The surface covered by this binder was a patch of loops and neighbouring strands on a spore coat protein U domain-containing protein from Gammaproteobacteria. It offered exposed aromatic rings and small nonpolar side chains, interspersed with polar and charged groups. All structures and outcomes described here were computed by structure prediction rather than measured, and real binding may differ.

Target sequence: MKIKQMSLGLLALTACAFTQAETATGSIEISLNVPKLCTISIPNKVVNLNPNGSASNTSYSVTCNTPYTITNKSANYNNFQSNVVHTVDKNVQLKTLITTTGPNNVNVPIQYATGPEFKGQSVDTFKLNVKLAEAVKATQLAGIYKDTYTIDVKY

Starting binder, a helical miniprotein of 88 residues: NIDKYKRIIIMILIFLANSNNLDEAKELLEKLKKEIQKLQEEIKNKKDDEEEQEELEEILFMMFQVLQMLQIRLQEIKQQQKKKKKQQ

A model of the two together, with the target as the first chain:
Amino acid sequence: MKIKQMSLGLLALTACAFTQAETATGSIEISLNVPKLCTISIPNKVVNLNPNGSASNTSYSVTCNTPYTITNKSANYNNFQSNVVHTVDKNVQLKTLITTTGPNNVNVPIQYATGPEFKGQSVDTFKLNVKLAEAVKATQLAGIYKDTYTIDVKY
Amino acid sequence: NIDKYKRIIIMILIFLANSNNLDEAKELLEKLKKEIQKLQEEIKNKKDDEEEQEELEEILFMMFQVLQMLQIRLQEIKQQQKKKKKQQ
Repeated sequence: MKIKQMSLGLLALTACAFTQAETATGSIEISLNVPKLCTISIPNKVVNLNPNGSASNTSYSVTCNTPYTITNKSANYNNFQSNVVHTVDKNVQLKTLITTTGPNNVNVPIQYATGPEFKGQSVDTFKLNVKLAEAVKATQLAGIYKDTYTIDVKY
Repeated sequence: NIDKYKRIIIMILIFLANSNNLDEAKELLEKLKKEIQKLQEEIKNKKDDEEEQEELEEILFMMFQVLQMLQIRLQEIKQQQKKKKKQQ
């Protein structure tokens, strides 16, 4: 019986030690990385010029989750003039006018190296207007005339 | 030097507001092309002055804006002259 009562006394002291307000604290960091990403959607990859010199219009969109700059270039841009070039006779070309308007009617000048900045976090629509500088003459060399409009997004 | 580039921008804007003269439009366009080339070379040669380079880049952006406006206007003037010839 002495061992049982000593055991109860020792258990009571052990129970008092367990009732002390001691806390251990740890933490786990929960994180997510959302990488910067821009995508360009070009529904219509071909724009046909009107031989009468009226404008052709198309659009594309840029979806970025971060601020970005945009530039555009004509492959046949020379001496401050965009052109379509005859696919067989590279010495034959027609002058074009290319106008690109982004969100809030911000103009993106053709061949300007730096380009305007946009905030992103939206689907941004860019409107492309392309026309011949002059209507095609009846004497114009027959064939296919081409240029390439390239969109560059930096983020 | 920066004032020179700003003056050609203003001169072109005044032309766009007040004139339909085809020869004047062509002359302004050639002058603007030459000034853009000079400014591009000047920006290439600037190394260490971030504030000056930033100001020159803003001017260059404005020059490309008026270049586009002037090219569109040139086409409009040519179109108007073709219409007048047909009506005569």

The binder's second helix laid K33, I36 and Q37 against target F80, and its third helix supplied the rest of the interface. There, binder L60, F61 and F64 gathered around target Y112, the phenylalanines also covering P109. Binder Q65 and Q68 hydrogen-bonded to target N107, while Q75 and K78 reached the stretch from target L132 to E134. Each round applied binder mutations to the baseline, the best design up to that point.

The first round introduced K33→H + K78→N, and predicted binding was reduced. Binder K33 had rested on target F80, and K78 had formed a salt bridge with target E134. Histidine lacks the long, flexible stem of lysine, and asparagine lacks its charge, so either could have weakened an attachment. The variant could not be placed reliably on the target, and the starting design remained the baseline.

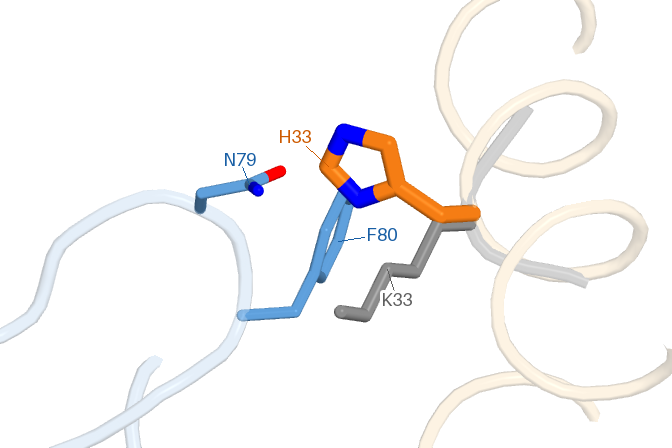
K33→H beside target N79 and F80, overlaid on the baseline pose, with the old side chain gray, the new one orange and target residues blue. Each close-up shows one of several predicted models, with close polar atoms joined by dashes; the description keeps to bonds found in a majority of the models.

With Q37→H + E57→R, the design came out behind in the prediction. Binder Q37 had lain against target F80, and the backbone of E57 had hydrogen-bonded to target Y112. A backbone bond can in principle survive a charge reversal, but the variant's position was too uncertain to show whether this one did.

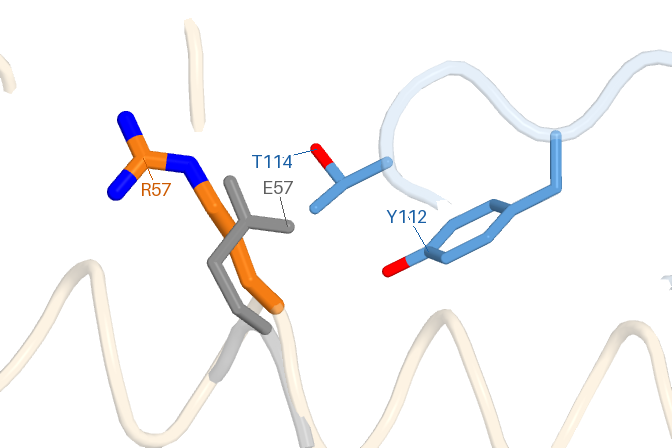
E57→R near target Y112 and T114.

K33→F + F64→V made the design much less likely to bind, by the model. Binder F64 had covered target P109 and Y112, a span that the short, branched valine would struggle to match. A phenylalanine at binder position 33 might have stacked on target F80, but no dependable arrangement emerged in which to check this.

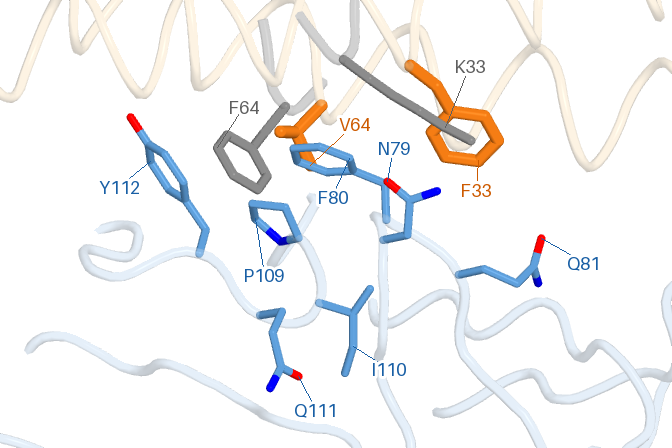
F64→V + K33→F with target N79 to Q81 and P109 to Y112.

The next round brought F64→Y + Q75→V, and the modelled interface improved greatly. Binder Y64 lay on target P109 and Y112 as the phenylalanine had. V75 gave up the glutamine's hydrogen bonds to the backbone of target L132 and A133 but stayed against L97 and A133, nonpolar neighbours that plausibly suited it. Elsewhere, binder E57 gained a hydrogen bond to target T114. The credit could not be divided between the mutations, and both entered the new baseline.

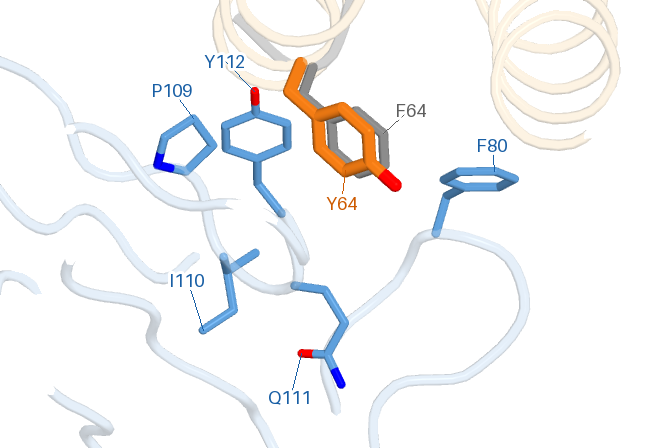
F64→Y among target F80 and P109 to Y112.

F61→M + Q68→N was expected to reduce affinity. Binder M61 retained the ring's contacts with target P109, Y112 and P116 and also touched G115. N68 still hydrogen-bonded to target N107, adding bonds to T99 and the backbone of I98, while binder Q65 lost its bond to N107 and leaned on P109. The added contacts did not explain the setback, though a flexible methionine may have fitted less snugly than a flat ring.

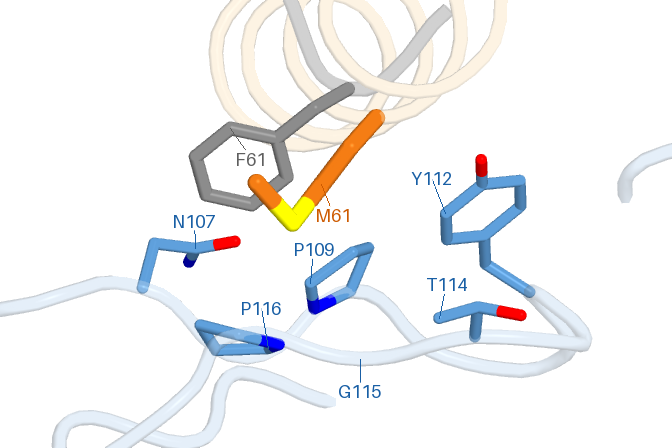
F61→M with target N107, P109, Y112 and T114 to P116.

After E57→R + Q71→L, predicted binding fell sharply. Binder R57 preserved the backbone bond to target Y112 but lost the bond to T114. Binder Q71 had hydrogen-bonded to the backbone of target F80, which a leucine side chain cannot do, and L71 only grazed F80 and L97. Polar anchors had apparently been surrendered with little packing in return.

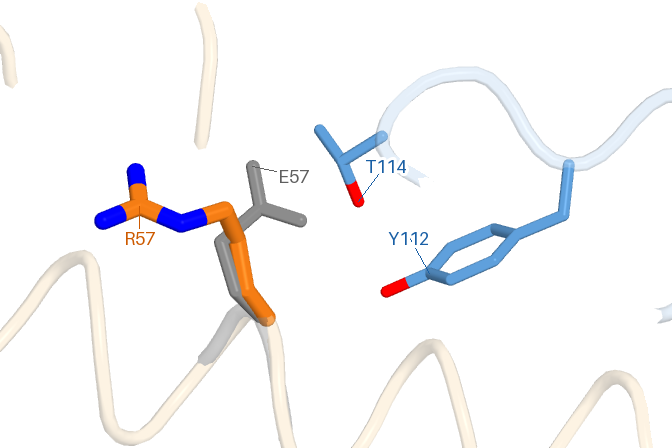
E57→R beside target Y112 and T114.

The modelled interface deteriorated with L67→V + K78→F. In the baseline, binder L67 sat on target F80, while K78 by now hardly reached E134. The variant settled in a different orientation, with V67 against target P109 and Y112 and F78 against Q81 and K95. These contacts reflected a displaced binder, possibly because valine was too short to hold F80 or because the new ring preferred another site.

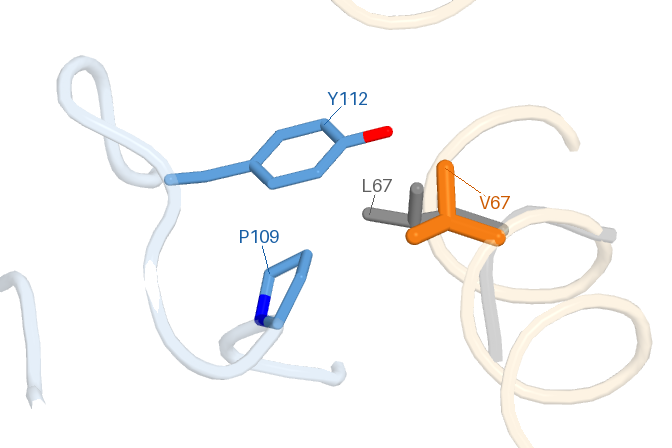
L67→V near target P109 and Y112, with the baseline binder overlaid on the variant's pose.

F61→S + Y64→F came out far behind in the prediction. Binder F64 covered target P109 and Y112, just as the tyrosine had. S61 touched target Y112 and hydrogen-bonded to it through its own backbone, but no longer reached P109 or P116. Uncovering those prolines was a plausible cause, although the cost of removing the hydroxyl at binder position 64 could not be separated from it.

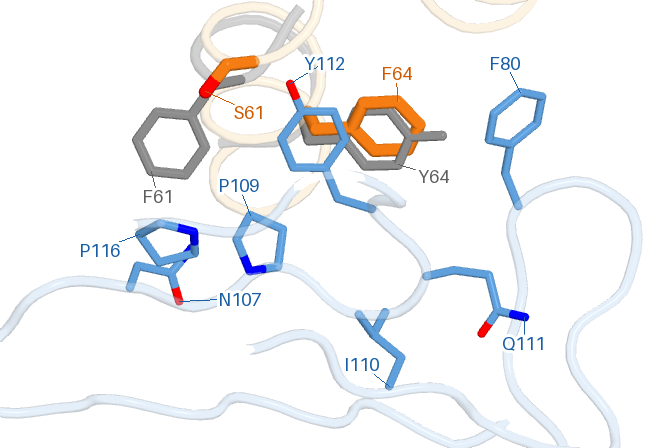
Y64→F + F61→S amid target F80, N107, P109 to Y112 and P116.

For E57→T + Q68→Y, the model indicated a large loss of affinity. Binder E57 had hydrogen-bonded to target Y112 and T114, and Q68 to target N107. Threonine may have been too short to reach T114, and tyrosine too bulky for the amide's place. With no trustworthy pose for the variant, both explanations remained conjecture.

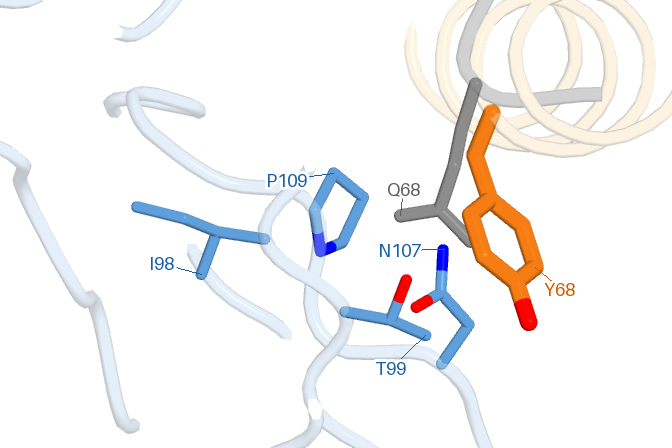
Q68→Y near target I98, T99, N107 and P109.

E57→V + L60→K also left predicted binding greatly reduced. Binder V57 kept the backbone bond to target Y112 but had no polar group for T114. K60 still lay on target Y112, though it brought a charge to a site previously filled by nonpolar leucine. Binder K78 regained its salt bridge with target E134, which evidently did not compensate.

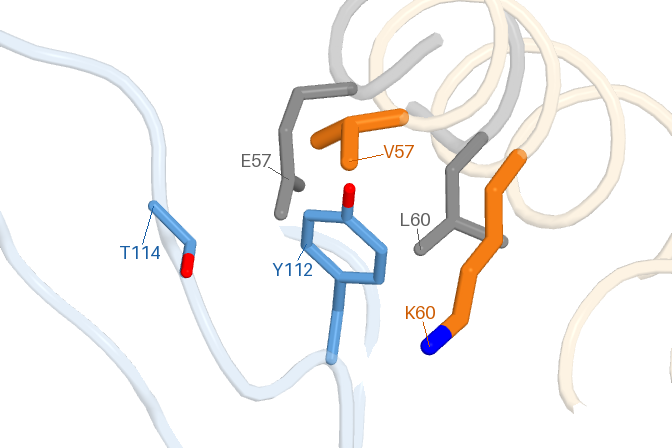
E57→V + L60→K beside target Y112 and T114.

With F61→V + Y64→W, the design became far less likely to bind, by the model. Both original binder rings had lain across target P109 and Y112, with F61 extending to P116. Shrinking one side chain and enlarging the other may have spoiled their joint fit, but the prediction gave no settled complex to examine.

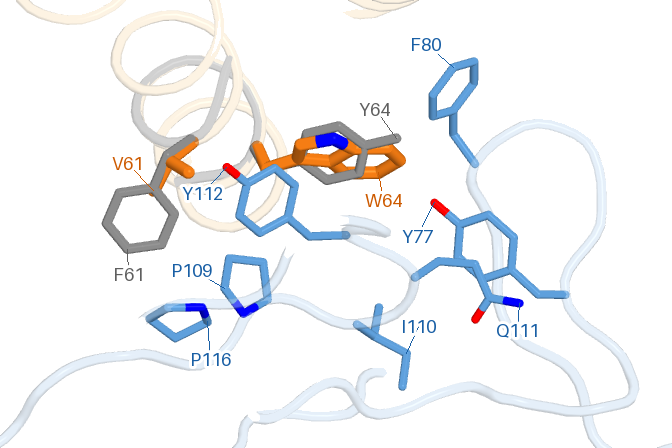
F61→V + Y64→W overlaid on the baseline pose, with target Y77, F80, P109 to Y112 and P116.

Q65→P + Q68→N was expected to weaken binding severely. Both binder glutamines had hydrogen-bonded to target N107, and the variant found no convincing placement. Since N68 had been compatible with a defined complex earlier, suspicion fell mainly on the proline, which lacks a backbone amide hydrogen and tends to kink a helix.

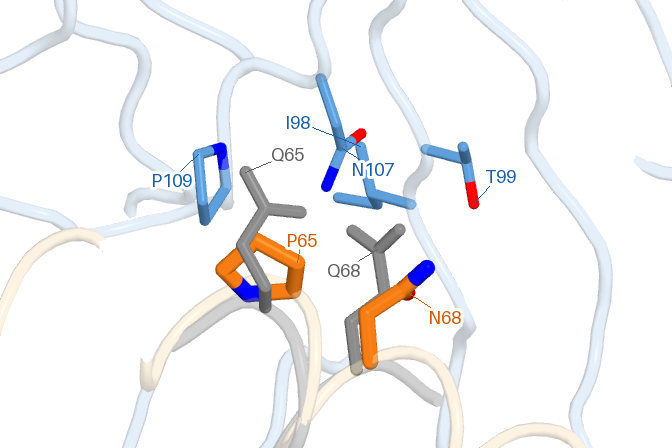
Q68→N + Q65→P overlaid on the baseline pose, near target I98, T99, N107 and P109.

The modelled interface deteriorated markedly after F61→L + V75→M. Binder L61 still touched target P109, Y112 and P116, and M75 added target K131 to its neighbours L97 and A133. Binder Y64, Q65 and Q68 gained packing on target F80, P109 and T99, respectively. However, binder E57 lost its bond to target T114, and Q65 parted from N107. The altered side-chain shapes may have shifted the helix at the expense of its polar contacts.

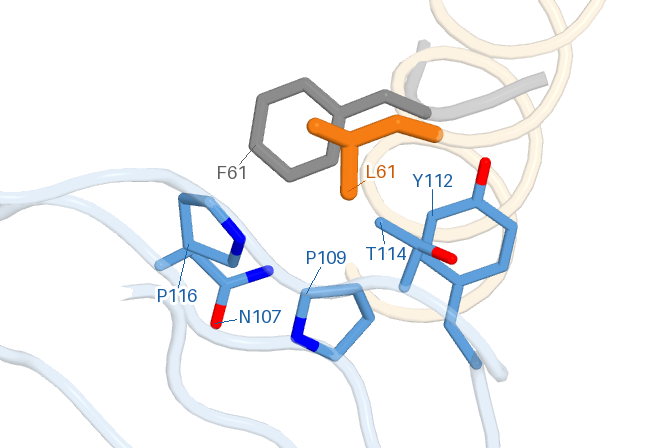
F61→L with target N107, P109, Y112, T114 and P116.

F61→Y + Q79→E improved predicted binding. Binder Y61 kept a ring on target P109 and Y112, gave up P116 and hydrogen-bonded to the backbone of N107, presumably through its new hydroxyl. Binder Q79 had merely brushed target K131, whereas the negatively charged E79 formed a salt bridge with it. Binder Q65 lost contact with target N107. Either new polar interaction could have supplied the gain, and both mutations were carried into the baseline.

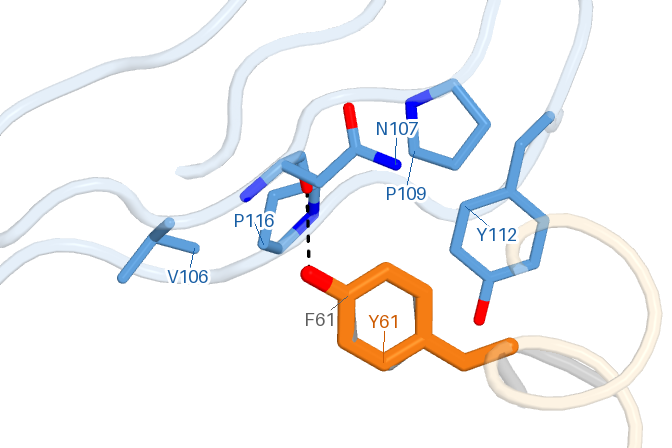
F61→Y among target V106, N107, P109, Y112 and P116.

K33→L + E79→M put the design far behind in the prediction. The binder adopted another pose, in which L33 met target Y112 instead of F80, and M79 lay on target A133 and E134 with the K131 salt bridge gone. Replacing charged residues with greasy ones may have removed interactions that specified the binder's orientation.

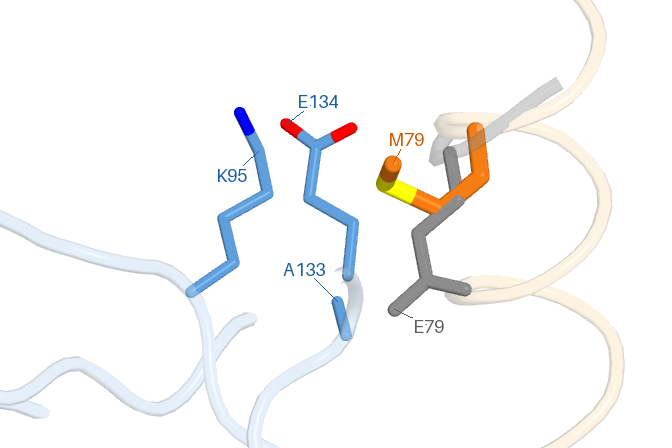
E79→M near target K95, A133 and E134, with the baseline binder overlaid on the variant's pose.

Computed binding dropped steeply with K33→Q + E57→K, and the variant's placement was uncertain. Binder K33 had rested on target F80, while E57 had hydrogen-bonded to Y112 and T114 and pressed against the latter. Lysine cannot accept hydrogen bonds as a carboxylate does. Every replacement of E57 had fared poorly, suggesting a preference for glutamate, although each had come with a second mutation.

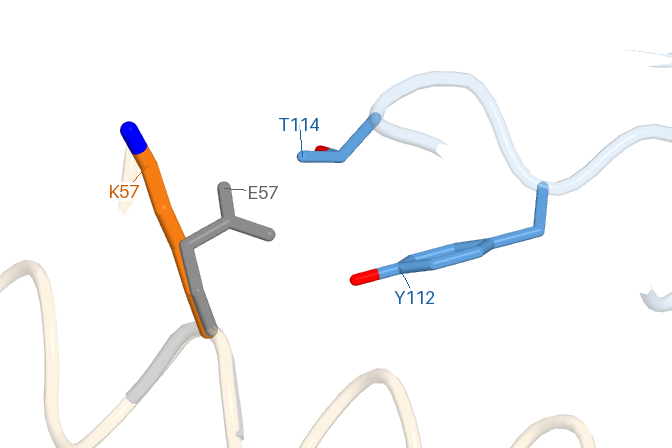
E57→K overlaid on the baseline pose, beside target Y112 and T114.

Y61→H + L67→R was expected to reduce affinity substantially. Binder Y61 had joined packing on target P109 and Y112 with a bond to the N107 backbone, and histidine was probably too short to do both. Arginine would have brought a charge to where binder L67 met target F80. Neither idea could be checked, because no reliable complex was predicted.

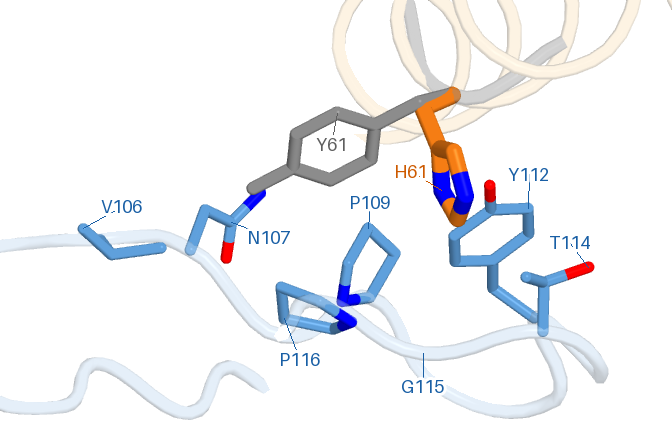
Y61→H overlaid on the baseline pose, with target V106, N107, P109, Y112 and T114 to P116.

With E50→P + K86→Q, predicted binding was essentially unchanged. Neither binder position made lasting contact with the target before or after mutation. This proline lay near the start of the third helix, where it was presumably easier to accommodate than at position 65. The baseline was retained.

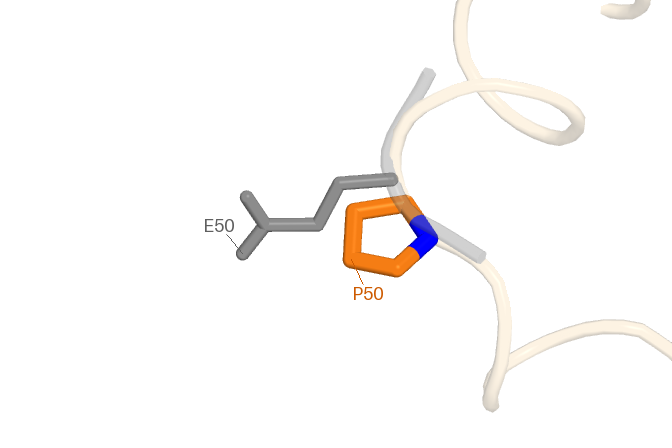
E50→P, with no target residue close enough to be drawn.

The best design overall therefore carried F61→Y + F64→Y + Q75→V + Q79→E. It had a confidently modelled interface and came out far ahead of the starting binder in the prediction.

Final sequence: NIDKYKRIIIMILIFLANSNNLDEAKELLEKLKKEIQKLQEEIKNKKDDEEEQEELEEILYMMYQVLQMLQIRLVEIKEQQKKKKKQQ

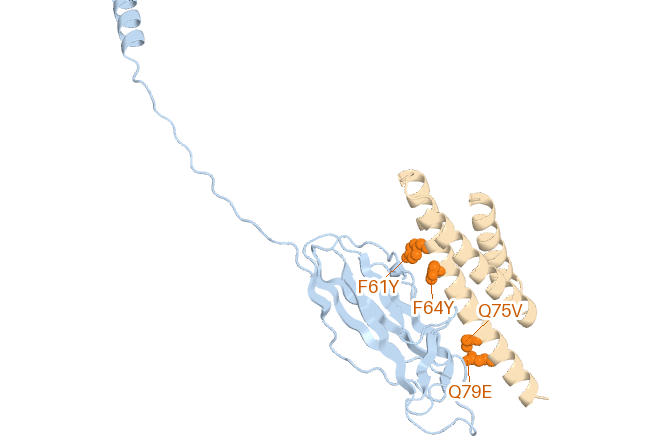
The whole final complex, with the target pale blue, the binder pale orange and the side chains that differ from the start as orange spheres.

Because mutations came in pairs, the preferences of single positions remained inferences. The predictions favored aromatic cover for target P109 and Y112, best supplied by tyrosines at binder positions 61 and 64, with L60 alongside on Y112. Around target F80, they favored keeping binder K33, I36, Q37 and L67, and a compact valine at binder position 75 suited target L97 and A133. The favored polar partners were binder E57 for target Y112 and T114, Q68 for N107, Q71 for the F80 backbone and E79 for K131.

The predictions disfavored designs with smaller or nonaromatic side chains at binder position 61, valine or tryptophan at 64, positive charges at 57, 60 or 67, or a proline in the middle of the contact helix. Nonpolar replacements for the polar anchors also fared poorly, and additional contacts alone were no assurance of better predicted binding.